Student: The target is the S23 ribosomal protein from Kosmotogaceae: MDIEKLEVWKSAMDLAETVYKITDKFPKTEIFGITDQIRRAAVSIPSNIVEGKGRDSAKDFVRFLNIAKGSLYELQTQCILSNKIGYLSQEDFRLIIKMCETLEHRLSALIKYLKHAN

The starting minibinder is: MTFDDFLASLADPEGLRDFSAFLASDDPAGQKAKRIYLKAVRRGKFTDEELRALFELWKEYRRRRQ

Backbone model:
């Protein structure tokens, strides 16, 4: 159980790190635009996982995991946009989307487990 | 709300956040939208048909909240 929660958090932290590294290549004119927005979405994911982990009930944990999923969907849309307008190489886009897909699967699996265990 | 308004809202941080929360919700329309959305994400782009389907589900959800 705690290992699965750790894996979800590690996955979210790795994604956030990757997003920061890749968006460092974005035009400087975007520092307060899409760069800021995509980074905020990326950081929100591990933040909500940790917040939920600190709660006393599975119901509260699930609520925060769903907030993290919302931030993940926000990030995915922002990555598709960034790729479409030419800020992300196809290689970098595929890396981020693959990491997002893995994390979405882990979040969904953990949510499902928590709902059925209680 | 028009289809063009919906597409514009996805480019706006507040609009995207609201739509993303809808996808993550327990609402039946949100669950259907999530399935469409994730399929498009795996492919790396949205088709026009997918965007229109998401728009109809989003309108249904928003209408109930008004």
């Amino acid at each position: 159980m705690d290992i699965e929660k750790l894996e979800v958090w590690k996955s979210a932290m790795d994604l956030a790190e990757t997003v920061y590294k890749i968006t460092d290549k974005f035009p400087k004119t975007e520092i307060f635009g899409i760069t800021d927005q995509i980074r905020r979405a990326a950081v929100s994911i591990p933040s909500n996982i940790v917040e939920g982990k600190g709660r006393d009930s599975a119901k509260d944990f699930v609520r925060f995991l769903n907030i993290a999923k919302g931030s993940l969907y926000e990030l995915q849309t922002q990555c598709i946009l960034s790729n479409k307008i030419g800020y992300l190489s196809q290689e970098d886009f595929r890396l981020i989307i693959k990491m997002c897909e893995t994390l979405e699967h882990r979040l969904s699996a953990l949510i499902k487990y928590l709902k059925h265990a209680n | 709300m028009t289809f063009d308004d919906f597409l514009a809202s996805l480019a706006d941080p507040e609009g995207l956040r609201d739509f993303s929360a809808f996808l993550a919700s327990d609402d039946p329309a949100g669950q259907k939208a999530k399935r469409i959305y994730l399929k498009a994400v795996r492919r790396g782009k949205f088709t026009d048909e997918e965007l229109r389907a998401l728009f109809e589900l989003w309108k249904e959800y928003r209408r109930r909240r008004q």

Tutor: All structures and binding outcomes here are predictions, with no measurements behind them.

Student: What happens when the first round swaps binder aspartate 12 to serine?

Tutor: It brings a large predicted loss. Asp12 sits in a loop with no steady target contact, yet with serine the binder has no reliable placement. The contacts don't explain this. The starting design remains the template, the best so far, on which each new swap is made.

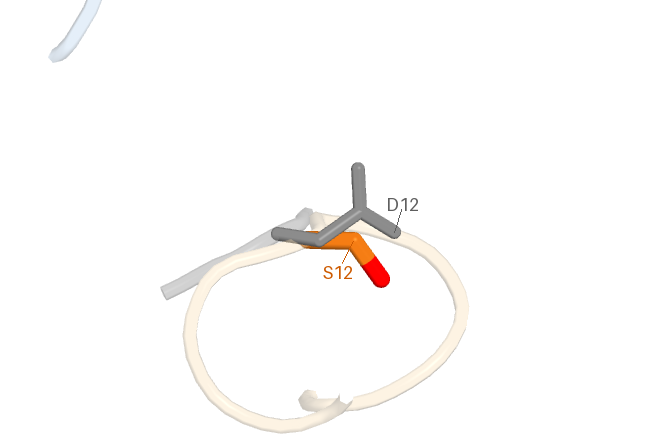
Aspartate 12 to serine, old side chain gray and new orange; target residues, blue in close-ups, are too distant to appear here. In every panel, a dashed line is a polar contact in that particular model; some don't hold up in repeat predictions, and the text doesn't count them.

Student: And serine 20 to phenylalanine, in the binder's second helix?

Tutor: That is predicted to destabilize the complex greatly. Ser20 nestles against target Gly70, Tyr73 and Glu74, hydrogen bonding to the Glu74 backbone. With phenylalanine the binder's position becomes uncertain, probably because the ring is too bulky and cannot supply that bond.

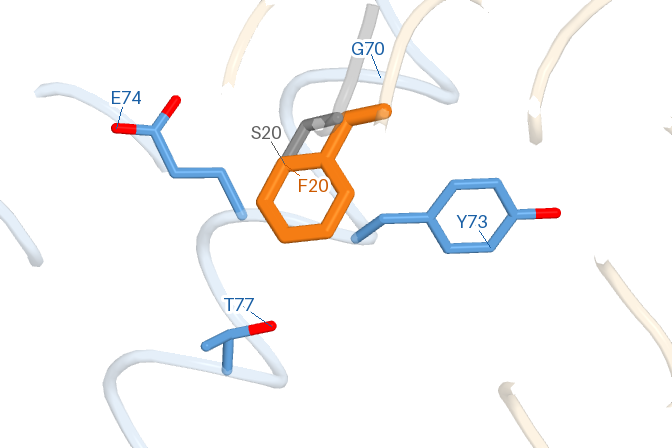
Serine 20 to phenylalanine, with target Gly70, Tyr73, Glu74 and Thr77.

Student: What about glycine 44 to tryptophan?

Tutor: The predicted loss is large. This loop glycine only grazes target Ile80, Phe93 and Arg94, and the variant finds no convincing fit. The loop may need glycine's flexibility or small size.

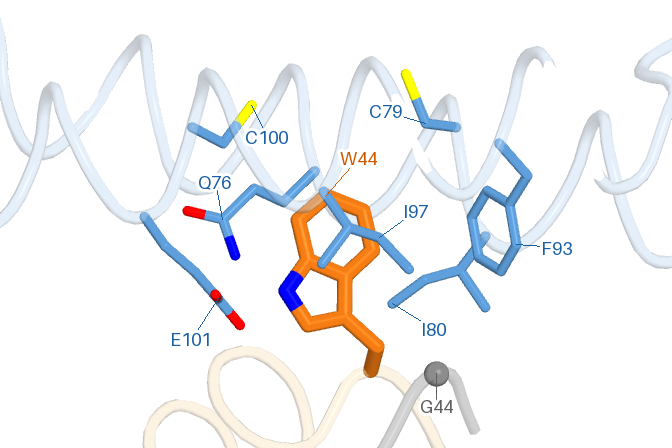
Glycine 44 to tryptophan, with target residues including Ile80, Phe93 and Ile97.

Student: How does tyrosine 37 to glutamate fare, in the third helix?

Tutor: It is predicted to destabilize the complex severely. Tyr37 rests against target Tyr73 and hydrogen bonds to Thr77 and to the backbones of both. Glutamate leaves the binding mode unresolved, perhaps because it trades ring packing for a partly buried charge.

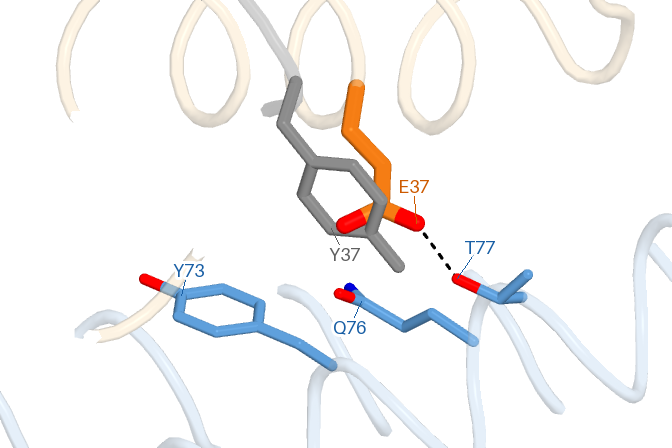
Tyrosine 37 to glutamate, beside target Tyr73, Gln76 and Thr77.

Student: And leucine 10 to glutamate, in the first helix?

Tutor: Another large predicted loss. Leu10 merely brushes target Thr77, which hardly explains why the variant lacks a dependable pose. Leucine might support the binder's own fold.

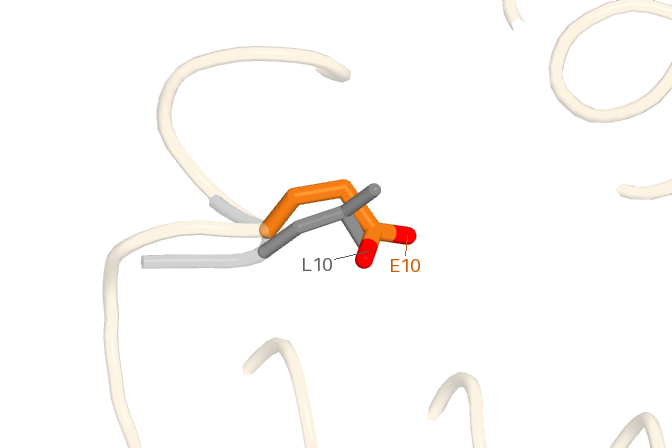
Leucine 10 to glutamate, with no target residue near enough to draw.

Student: What does tyrosine 37 to lysine do?

Tutor: It gives a large predicted loss. The ring's packing on target Tyr73 and the hydrogen bonds give way to an uncertain interface. Both charges fare poorly here, suggesting that the sign of the charge is not the issue.

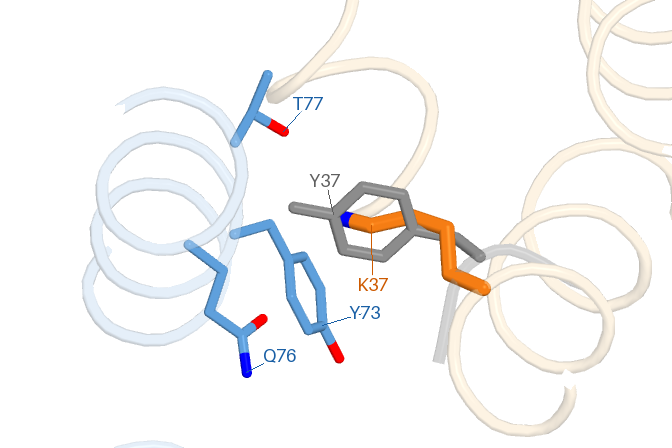
Tyrosine 37 to lysine, laid onto the template's pose, with target Tyr73, Gln76 and Thr77.

Student: How about leucine 23 to isoleucine, in the second helix?

Tutor: A predicted loss, though less severe, so the template keeps leucine. Both side chains lean on target Tyr73. Isoleucine branches nearer the backbone, which may suit the helix or the packing less well.

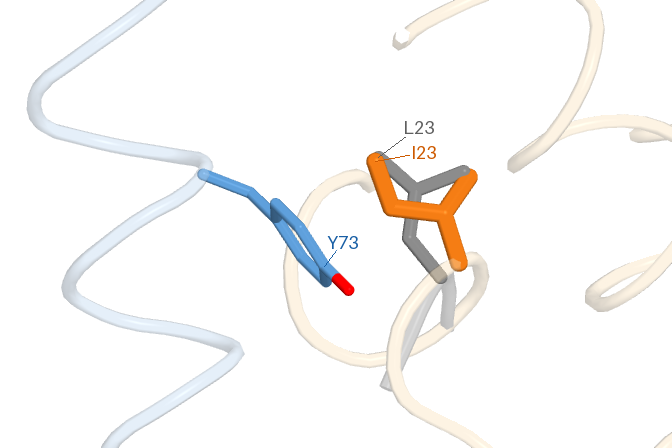
Leucine 23 to isoleucine, next to target Tyr73.

Student: What comes of valine 41 to lysine, in the third helix?

Tutor: The swap is predicted to destabilize the complex sharply. Val41 tucks against target Gln76, Ile80 and Ile97, whereas the lysine variant has no clear seat on the target. A long, charged side chain probably suits this largely nonpolar patch poorly.

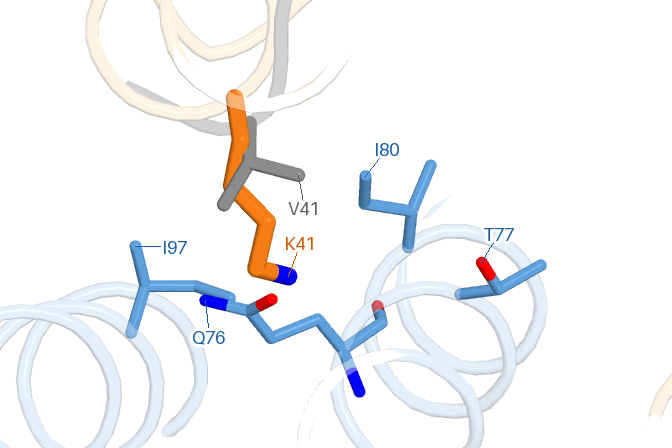
Valine 41 to lysine, laid onto the template's pose, with target Gln76, Thr77, Ile80 and Ile97.

Student: And isoleucine 36 to valine, in the same helix?

Tutor: That is predicted to stabilize the complex, and Val36 enters the template. Valine is a little smaller, but neither residue keeps steady contact with the target, so the contacts offer no explanation.

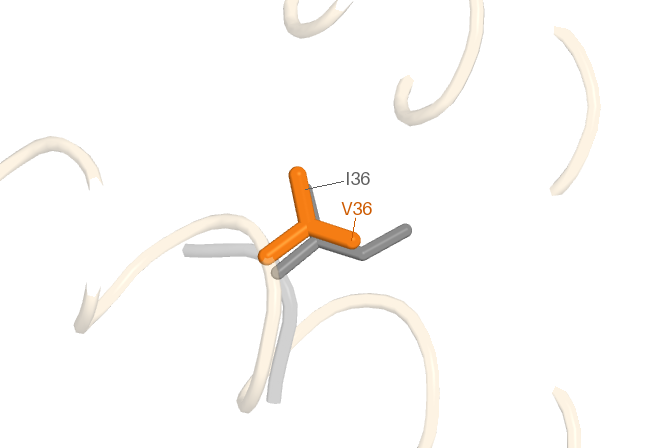
Isoleucine 36 to valine, with no target residue close enough to show.

Student: What about aspartate 26 to glutamine, in a loop?

Tutor: The result is a large predicted loss against the new template. Asp26 forms a salt bridge with target Lys115, which neutral glutamine reduces to a hydrogen bond. A backbone hydrogen bond between binder Arg42 and target Arg94 also disappears. The negative charge seems to offer something that polarity alone cannot.

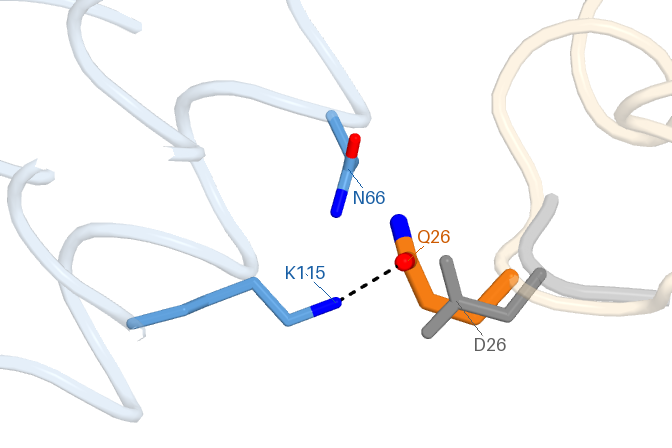
Aspartate 26 to glutamine, with target Asn66 and Lys115.

Student: How does lysine 34 to methionine turn out, in the third helix?

Tutor: It is predicted to destabilize the complex greatly. Lys34 lies against target Tyr73, close to the like charge of target Lys69. Methionine should remove that repulsion, yet the variant cannot be placed reliably. The contacts don't reveal why, but an apparently unfavorable charge is not always safe to remove.

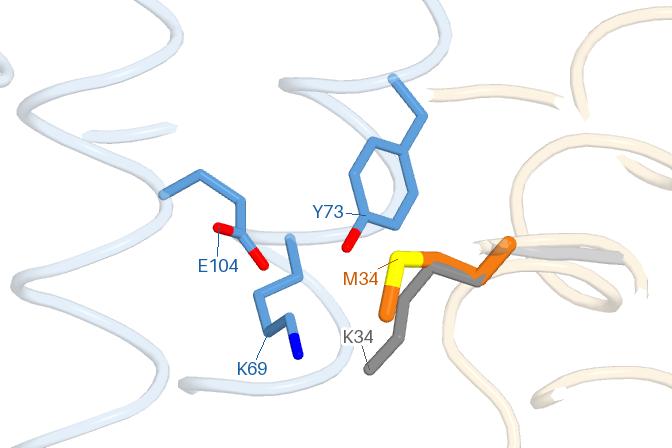
Lysine 34 to methionine, with target Lys69, Tyr73 and Glu104.

Student: And leucine 38 to arginine, one turn further along?

Tutor: A large predicted loss follows. In the template, Leu38 presses against target Tyr73; with arginine, no trustworthy arrangement emerges. A longer, charged side chain may disturb the nonpolar packing around that ring.

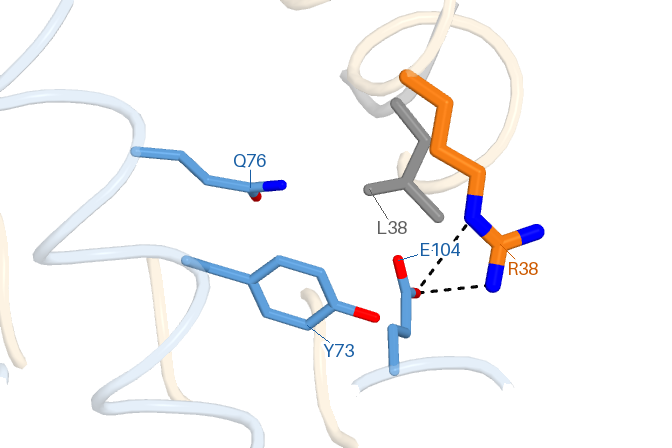
Leucine 38 to arginine, with target Tyr73, Gln76 and Glu104.

Student: What does serine 20 to glycine do?

Tutor: The predicted loss is again large. Serine's close fit and its bond to the target's Glu74 backbone vanish, and glycine only skims target Gly70 and Tyr73. The backbone hydrogen bond between binder Arg42 and target Arg94 is lost too. Glycine probably leaves a gap, and may also loosen the helix.

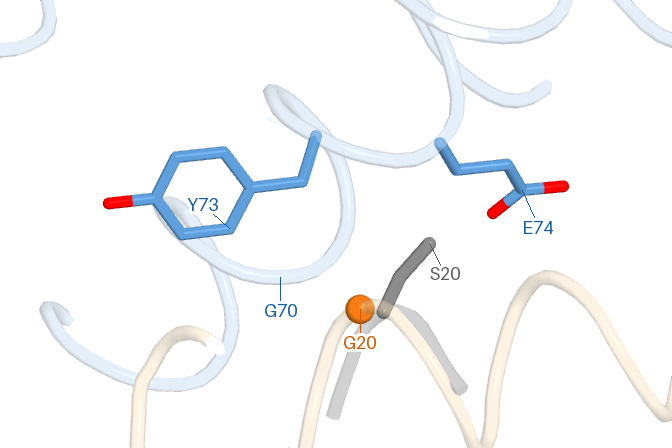
Serine 20 to glycine, with target Gly70, Tyr73 and Glu74.

Student: And serine 20 to tyrosine?

Tutor: That is predicted to destabilize the complex severely. Where serine fits against target Gly70, Tyr73 and Glu74, tyrosine leaves the interface in doubt. It has a hydroxyl too, but at the far end of a large ring. Together with phenylalanine and glycine, this suggests a site that needs a small side chain, with a hydrogen bond donor near the backbone.

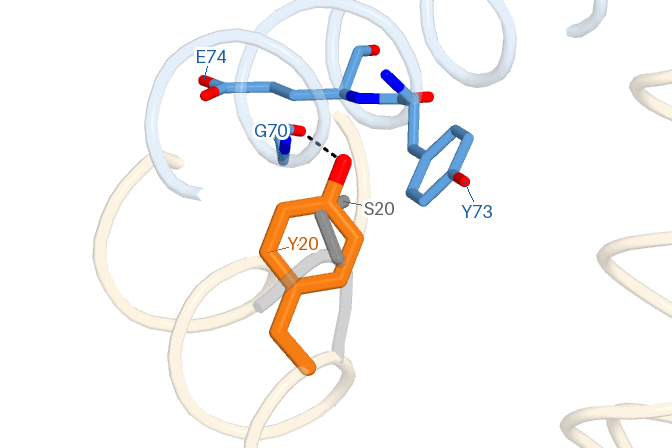
Serine 20 to tyrosine, beside target Gly70, Tyr73 and Glu74.

Student: How about valine 41 to tyrosine?

Tutor: It produces a large predicted loss. Valine's packing against target Gln76, Ile80 and Ile97 gives way to an unsettled binding mode. Tyrosine and lysine are both longer and more polar than valine, so either size or polarity could be responsible.

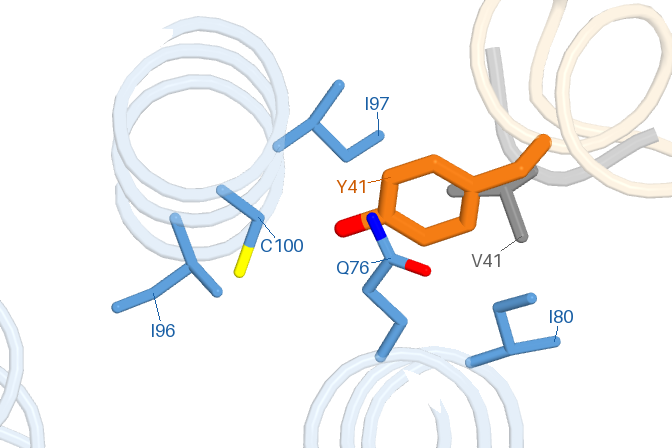
Valine 41 to tyrosine, with target Gln76, Ile80, Ile96, Ile97 and Cys100.

Student: What happens with tyrosine 37 to histidine?

Tutor: It brings a large predicted gain, and His37 joins the template. Histidine still rests against target Tyr73, but hydrogen bonds to target Gln76 in place of tyrosine's bonds to Thr77 and the backbone. Its smaller ring may fit better, while preserving the aromatic packing that glutamate and lysine cannot offer.

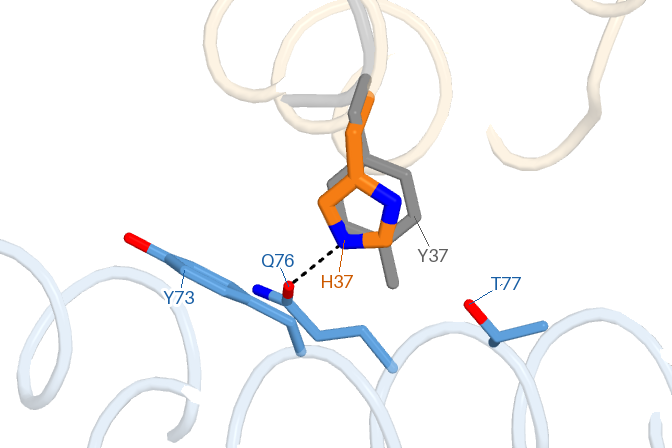
Tyrosine 37 to histidine, with target Tyr73, Gln76 and Thr77.

Student: Which design is best overall?

Tutor: The one carrying isoleucine 36 to valine and tyrosine 37 to histidine, a large predicted gain over the start, with a confidently modelled interface. Its sequence is: MTFDDFLASLADPEGLRDFSAFLASDDPAGQKAKRVHLKAVRRGKFTDEELRALFELWKEYRRRRQ

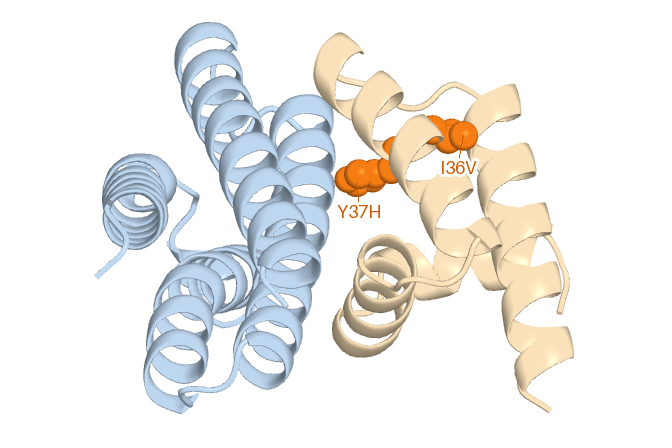
The final complex, target pale blue and binder pale orange, with the changed side chains, Val36 and His37, as orange spheres.

Student: So what does this target want from a binder?

Tutor: The predictions favor two helices gathered around target Tyr73, which meets binder Ser20, Leu23, Ala24, Lys34, His37 and Leu38. They favor a small hydrogen bond donor at 20, a compact polar ring at 37 that reaches target Gln76, leucines at 23 and 38, and lysine over methionine at 34. Position 41 does best with a small nonpolar side chain against target Ile80 and Ile97, and position 26 with a negative charge facing target Lys115. Valine is preferred at 36, for reasons the contacts don't show. Binder Pro13, Leu16 and Phe46 add packing, though no swap tests them.

The predictions argue against large rings at 20, 41 and 44, glycine at 20, charged side chains at 10, 37, 38 and 41, and giving up the aspartates at 12 and 26.